Client: The target is the bifunctional (p)ppGpp synthetase/guanosine-3',5'-bis(diphosphate) 3'-pyrophosphohydrolase from Nitrososphaerota.

Target sequence: MATLDECEAYARFKEADIPFCMGVVFRLKSIGITHEQILCTAILAQTKSTFDELFERFGRDIAVMVTSITVDQTVPKARRELVYFEQLQQAPWEAVLVKLCEISANLKVIKESELTRNKRRKLLTQNIQLLKVLKKNISENQDKLLGLPKLLEGANETIAHFGRPPINFE

Starting minibinder: MDLSDRELVRAFLSSRPSSPDGRGYARELKRRLTNPEAQDRVVRYAKEEGDRSLLYYVAFMLRNRAIRRELLRLAAA

Predicted starting complex, target first:
Amino acid sequence: MATLDECEAYARFKEADIPFCMGVVFRLKSIGITHEQILCTAILAQTKSTFDELFERFGRDIAVMVTSITVDQTVPKARRELVYFEQLQQAPWEAVLVKLCEISANLKVIKESELTRNKRRKLLTQNIQLLKVLKKNISENQDKLLGLPKLLEGANETIAHFGRPPINFE
Amino acid sequence: MDLSDRELVRAFLSSRPSSPDGRGYARELKRRLTNPEAQDRVVRYAKEEGDRSLLYYVAFMLRNRAIRRELLRLAAA
């Protein structure tokens, strides 16, 4: 039922970063994802919408996928990161693909933008941590999608470019 | 809706998620999860069925984080 056009219009209403959303969609397509609900998840994940809002507008599958990969702001700050990482480790594979493409898009921004050295290092560290959180799921499922190894290789190229050890997804 | 909690879970599982019927069952399930006794039954039935979509859906509808974590682990297994 949901289309990319509908999801983009909703994301504009929610004042999401549309260029970033479409960059994630582009990356999903580049690794072979054509399923529109997965592509819509990439857009809707940037809208700061609640599970209930997503369910009512776009259905249960989209609501589950988006919620699986977004931070739950109702968790107290001190526990928020731990709860988020645990949730990511349990996310369905299709949602993990969306998150991985978000990380890929973030790494491109980190490499190409004019960030201060401190901001760049902080953002790079955060995205490396996310890859490590997802490492087991990626390792178990990477054979399922032929385009994924090249995307992972690109992520490690950026990591190495900034002097950080690459991540072994074997 | 006249379905028992178990009948509702099974109707949810047998319906297409995006169909009018499938969305109706999902919405009714959400409504019943606000009742503690119905919540306990639905959680039990979701574990018995073992269906990934049901487990994720019920987990994210619940406010109890311990039960949510348990259901998410089962869904991911």
């Amino acid at each position: 039922m949901a289309t990319l056009d509908e999801c983009e219009a909703y994301a504009r209403f929610k004042e999401a970063d549309i260029p970033f959303c479409m960059g994630v969609v582009f990356r999903l397509k580049s690794i072979g994802i054509t399923h529109e609900q997965i592509l819509c998840t990439a857009i809707l994940a940037q809208t700061k919408s609640t599970f209930d809002e997503l369910f009512e507008r776009f259905g249960r599958d989209i609501a589950v996928m988006v919620t699986s990969i977004t931070v739950d702001q109702t968790v107290p700050k001190a526990r928020r990161e731990l709860v988020y990482f645990e949730q990511l480790q349990q996310a369905p594979w299709e949602a993990v693909l969306v998150k991985l493409c978000e990380i890929s898009a973030n790494l491109k921004v980190i490499k190409e933008s004019e960030l201060t050295r401190n901001k760049r290092r902080k953002l790079l560290t955060q995205n490396i941590q996310l890859l490590k959180v997802l490492k087991k799921n990626i390792s178990e499922n990477q054979d399922k999608l032929l385009g994924l190894p090249k995307l992972l290789e690109g992520a490690n190229e950026t990591i190495a470019h900034f002097g950080r050890p690459p991540i072994n997804f074997e | 809706m006249d379905l028992s909690d178990r009948e509702l879970v099974r109707a949810f599982l047998s319906s297409r998620p995006s169909s009018p019927d499938g969305r109706g069952y999902a919405r009714e399930l959400k409504r019943r999860l606000t009742n503690p006794e119905a919540q306990d039954r639905v959680v039990r039935y979701a574990k018995e069925e073992g269906d990934r979509s049901l487990l994720y859906y019920v987990a994210f509808m619940l406010r109890n984080r311990a039960i949510r974590r348990e259901l998410l682990r089962l869904a991911a297994a």

Consultant: Every structure and binding outcome here is predicted from modelled complexes, not measured.

Client: Binder R73, in helix 5, only grazes target Q90. Would R73Y disrupt predicted binding?

Consultant: Yes, severely. The design has no reliable bound pose, a result that such a faint contact doesn't explain.

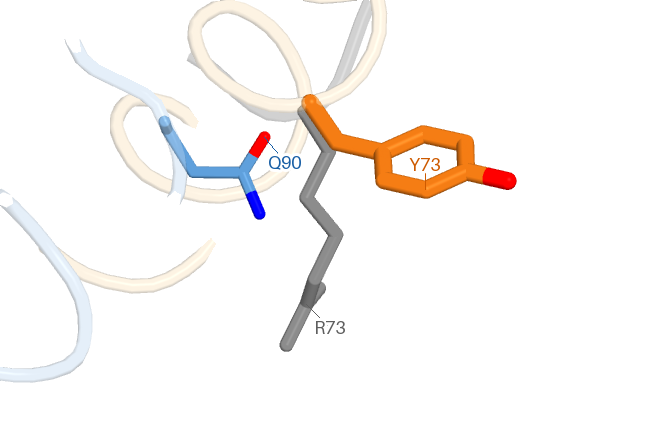
R73Y beside target Q90, with the old side chain gray, the new one orange and target residues blue. Dashes in these pictures mark polar contacts in a single prediction; a bond that most other predictions lack is treated as absent in the text.

Client: Neighbouring L72 rests against target Q90. Does L72I reduce the binder's predicted affinity?

Consultant: Yes, sharply, and its placement becomes uncertain. Isoleucine branches closer to the backbone, which may suit this helical site poorly.

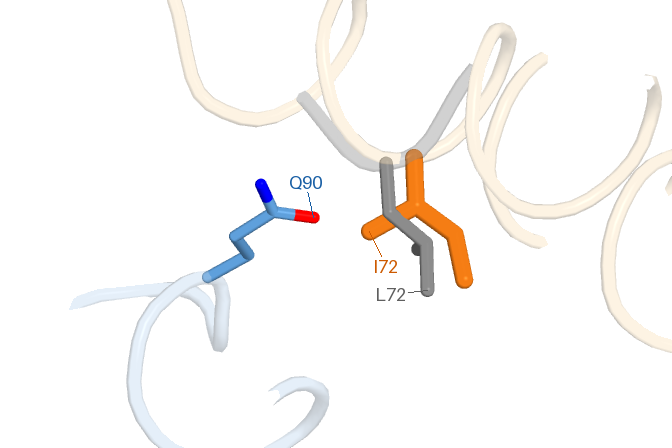
L72I beside target Q90.

Client: I'm considering R73D, reversing the charge beside target Q90. Is it expected to bind better or worse than the parent?

Consultant: Far worse, with no dependable pose. Since tyrosine also fails, arginine may support the binder's own helix or charge balance.

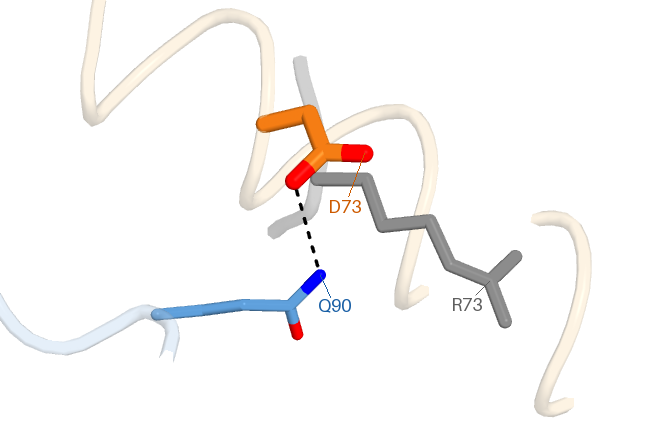
R73D beside target Q90.

Client: Binder F60, in helix 4, nestles among target F51, V64, T67 and S68. Would F60M disrupt modelled binding?

Consultant: Yes, badly, and no convincing complex emerges. Flexible methionine probably cannot fill this site as a broad, rigid ring does.

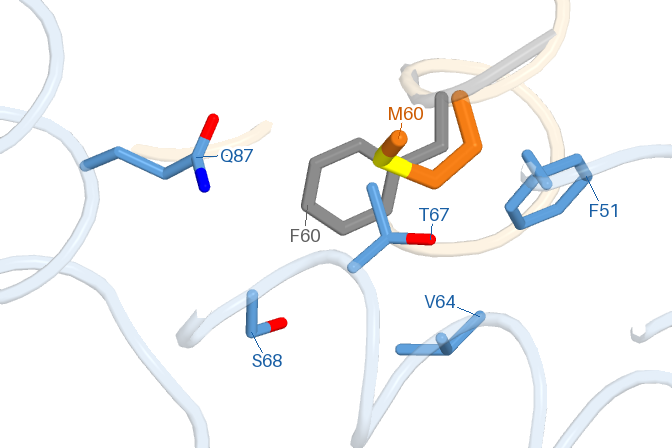
F60M laid onto the parent's pose, with target F51, V64, T67, S68 and Q87.

Client: Also in helix 4, S53 brushes target R60 and D61. Does S53Y reduce predicted affinity?

Consultant: No, it raises it greatly, and this design becomes the parent. Y53 lies against target D61, V64, M65 and P92 and hydrogen-bonds to E94. Binder D51 and R52 gain salt bridges to target R60 and E94, respectively. The ring likely covers a hydrophobic patch beyond serine's reach.

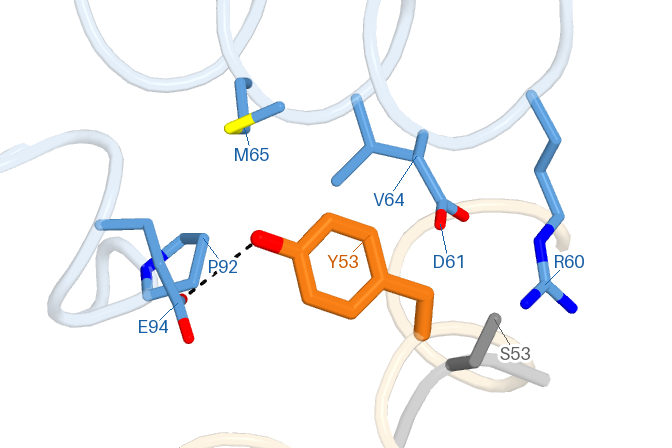
S53Y among target R60, D61, V64, M65, P92 and E94.

Client: Binder R68, in helix 5, forms a salt bridge with target D72. If I order R68H, should I expect better or worse binding?

Consultant: Worse. H68 makes no lasting contact, although binder R63 picks up target D72 and Q87. Shorter and mostly neutral, histidine is probably a poorer partner for aspartate.

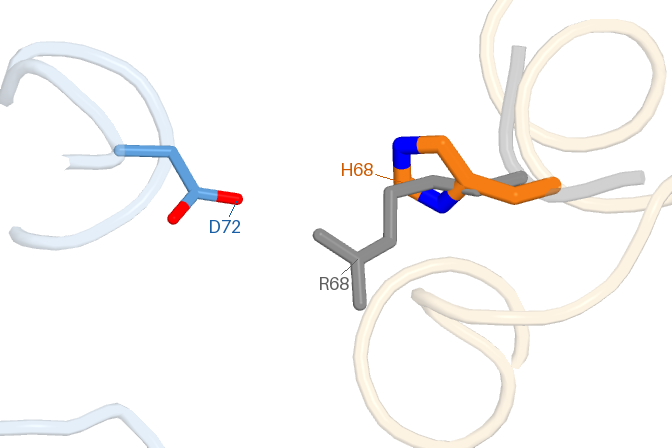
R68H beside target D72.

Client: Binder Y53 spans target D61, V64, M65, P92 and E94. Would Y53P disrupt predicted binding?

Consultant: Yes, severely. Proline merely skims target R60, and the salt bridges from binder D51 and R52 disappear. Besides removing the aromatic surface, it may distort helix 4.

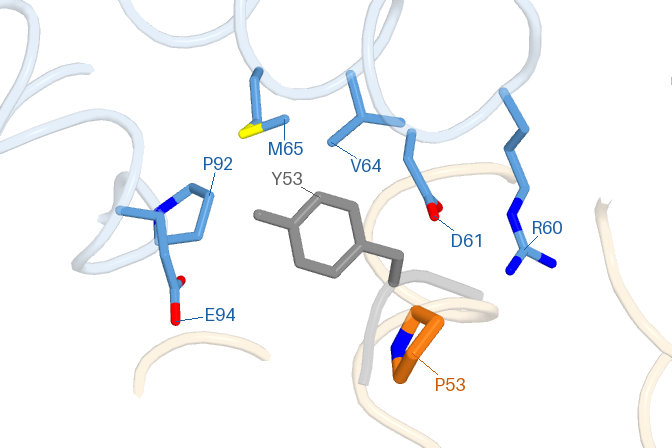
Y53P among target R60, D61, V64, M65, P92 and E94.

Client: In this parent, F60 touches target Q87 as well as F51, V64, T67 and S68. Does F60M reduce computed affinity here?

Consultant: Yes, steeply, again without a credible pose. Binder Y53 apparently cannot compensate for the missing ring.

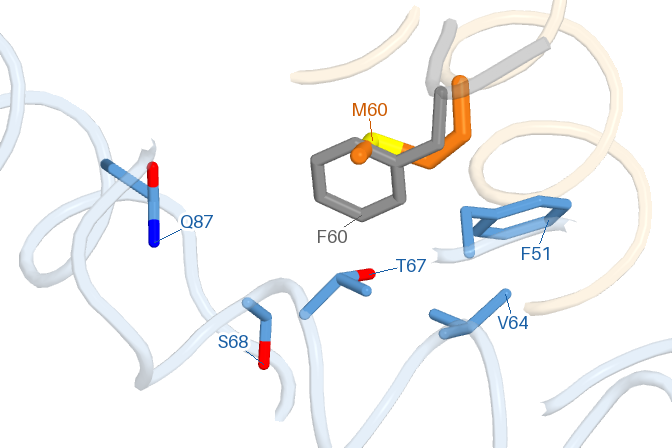
F60M among target F51, V64, T67, S68 and Q87.

Client: Binder R23, in helix 2, has no stable contact, while M61, in helix 4, meets target F51. Is R23M with M61S predicted to bind better or worse?

Consultant: Better, and both edits enter the parent. M23 settles against target F55 and G59, while S61 hardly reaches F51. Binder R27 gains a salt bridge to target E56, though binder D51 loses its bridge and Y53 its hydrogen bond. The new hydrophobic packing may outweigh those losses, but neither edit is assessed alone.

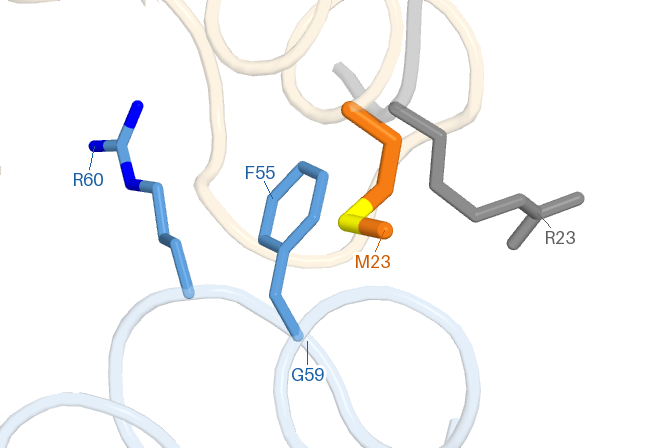
R23M with the old binder laid onto the new pose, beside target F55, G59 and R60.

Client: Binder K30, in helix 2, pairs with target D52 and leans on F55, while binder F60 fills the site around target V64. Would K30I with F60L disrupt modelled binding?

Consultant: Yes, drastically, leaving no trustworthy pose. The lost charge, the lost ring or both could be responsible.

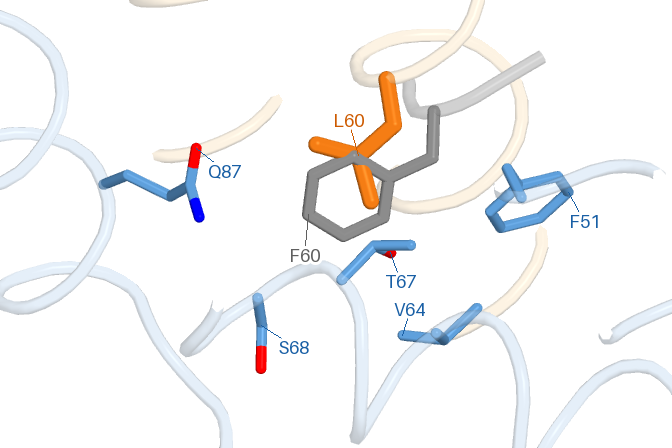
F60L among target F51, V64, T67, S68 and Q87.

Client: Does F60L alone, at that same site, reduce predicted affinity?

Consultant: Yes, greatly, and the pose is again uncertain. This edit suffices for the damage, so the effect of K30I remains unknown. With leucine and methionine both failing, shape seems to matter beyond hydrophobicity.

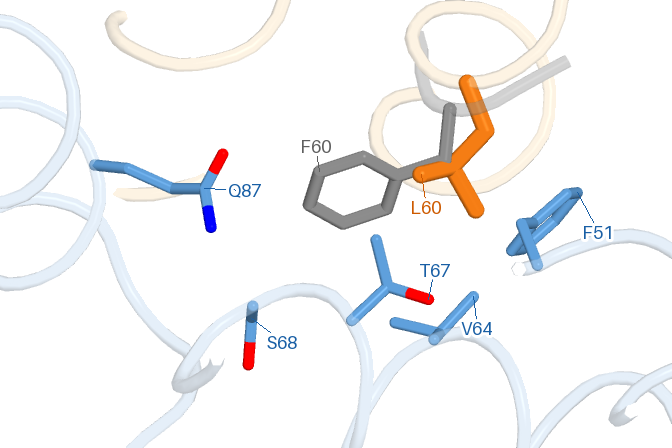
F60L laid onto the parent's pose, with target F51, V64, T67, S68 and Q87.

Client: Binder A26, in helix 2, sits against target F55. Should I expect better or worse binding from A26G?

Consultant: Better, making this the new parent. G26 scarcely meets F55, but binder M23 and R27 now press against target E56, and binder Y53 regains its hydrogen bond to target E94. Glycine usually destabilizes helices, yet removing the methyl group may let this one sit more snugly.

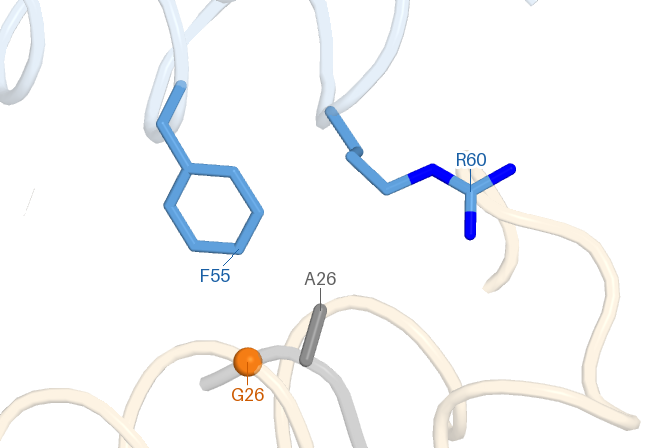
A26G beside target F55 and R60.

Client: In a binder loop, S15 has no regular partner and S18 grazes target M1 and F58. Would S15A with S18N disrupt predicted binding?

Consultant: No, it looks about the same, and the parent stays. A15 remains unengaged, N18 brushes target Q37, F58, G59 and R60, and binder P17 loses target D61. These contacts seem peripheral.

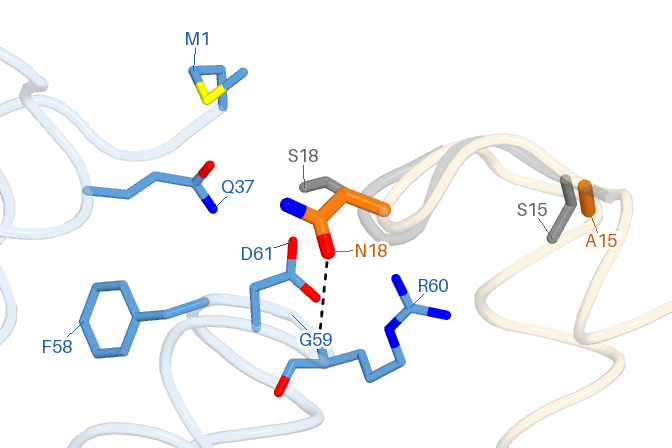
S15A and S18N near target M1, Q37, F58, G59, R60 and D61.

Client: Binder R27, in helix 2, forms a salt bridge with target E56, and binder L72 rests on target Q90. Does R27Q with L72Y reduce computed affinity?

Consultant: Yes, sharply, with no reliable placement. Glutamine lacks the charge and tyrosine may be too bulky, but their effects cannot be separated.

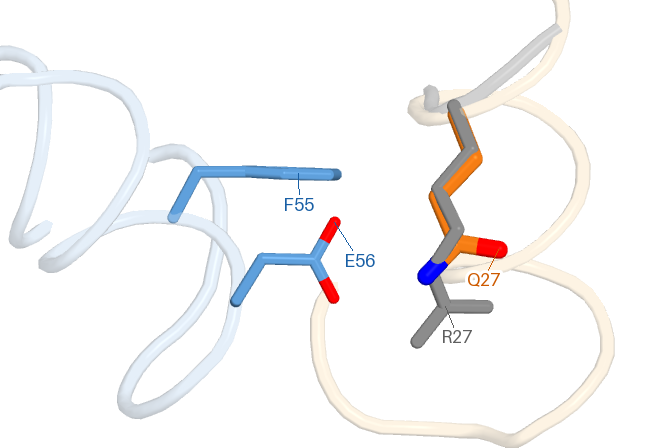
R27Q laid onto the parent's pose, beside target F55 and E56.

Client: Binder Y57, in helix 4, lies against target F51, F55 and R60. I'm weighing Y57E: is predicted binding better or worse?

Consultant: Far worse, and no clear pose emerges. Glutamate could in principle pair with R60, but burying a charge beside two phenylalanines is probably costly.

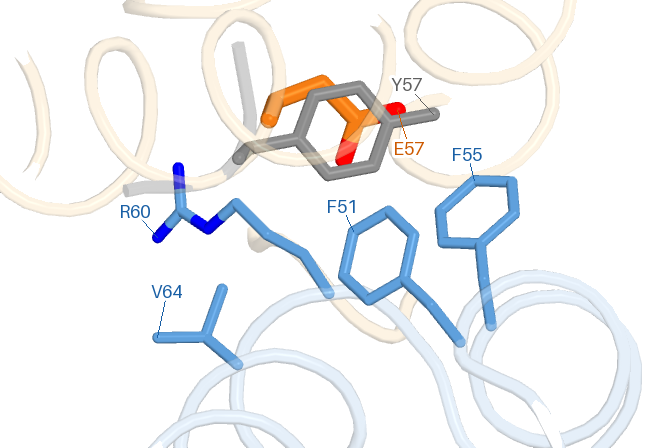
Y57E laid onto the parent's pose, with target F51, F55, R60 and V64.

Client: Binder G26 skims target F55, while binder R65, in helix 5, engages target D72, T74 and V75. Would G26A with R65K disrupt modelled binding?

Consultant: Yes, severely. A26 rests on F55 again and binder R27 joins it, but the contacts gained with glycine vanish. K65 keeps the D72 salt bridge and T74 hydrogen bond but loses V75. Undoing A26G probably explains part of the drop, and lysine's smaller tip may add to it.

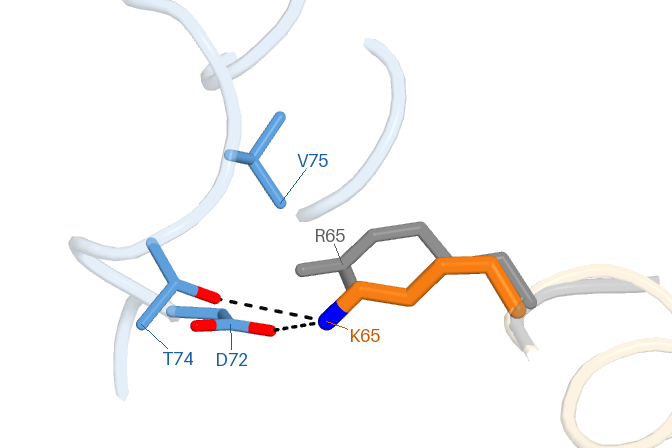
R65K beside target D72, T74 and V75.

Client: Binder S18 lightly touches target M1 and F58. Does S18N alone reduce predicted affinity?

Consultant: No, it leaves it much as it is, so the parent stands. N18 hydrogen-bonds to the backbone of target R60, while binder P17 loses target D61, perhaps an even trade.

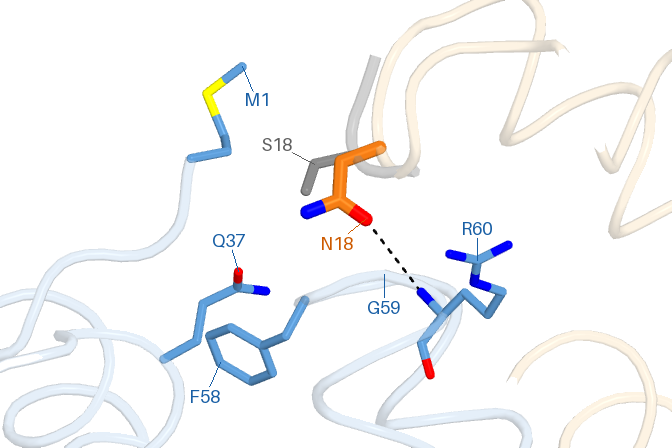
S18N near target M1, Q37, F58, G59 and R60.

Client: Which design comes out best?

Consultant: The one carrying R23M, A26G, S53Y and M61S. It has a confidently modelled interface and is predicted to bind far better than the start.

Final sequence: MDLSDRELVRAFLSSRPSSPDGMGYGRELKRRLTNPEAQDRVVRYAKEEGDRYLLYYVAFSLRNRAIRRELLRLAAA

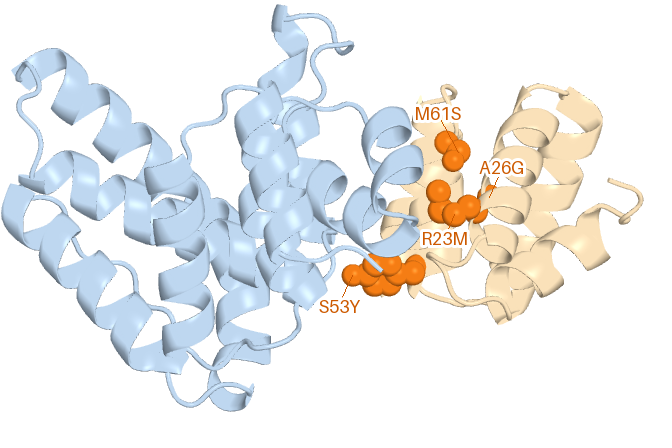
The final complex, with the target pale blue, the binder pale orange and side chains that differ from the start as orange spheres.

Client: What does this target want from a binder?

Consultant: The predictions favor an aromatic core on helix 4: Y53 over target V64, M65 and P92, Y57 against target F51 and F55, and F60 in the site around target F51 and V64. Binder Y56 also covers target V64 and P92, though it is never varied.

On helix 2, they favor tiny G26 beside target F55, and hydrophobic M23, assessed only together with S61. Around the core, binder R27, K30 and R69 pair with target E56, D52 and E86, respectively, while binder R65 and R68 share target D72. That suggests long, positive side chains, although only R68 is edited alone.

They disfavor trading core rings for aliphatic side chains, acids or proline, putting histidine at binder position 68, and replacing binder L72 or R73, however modest their contacts look.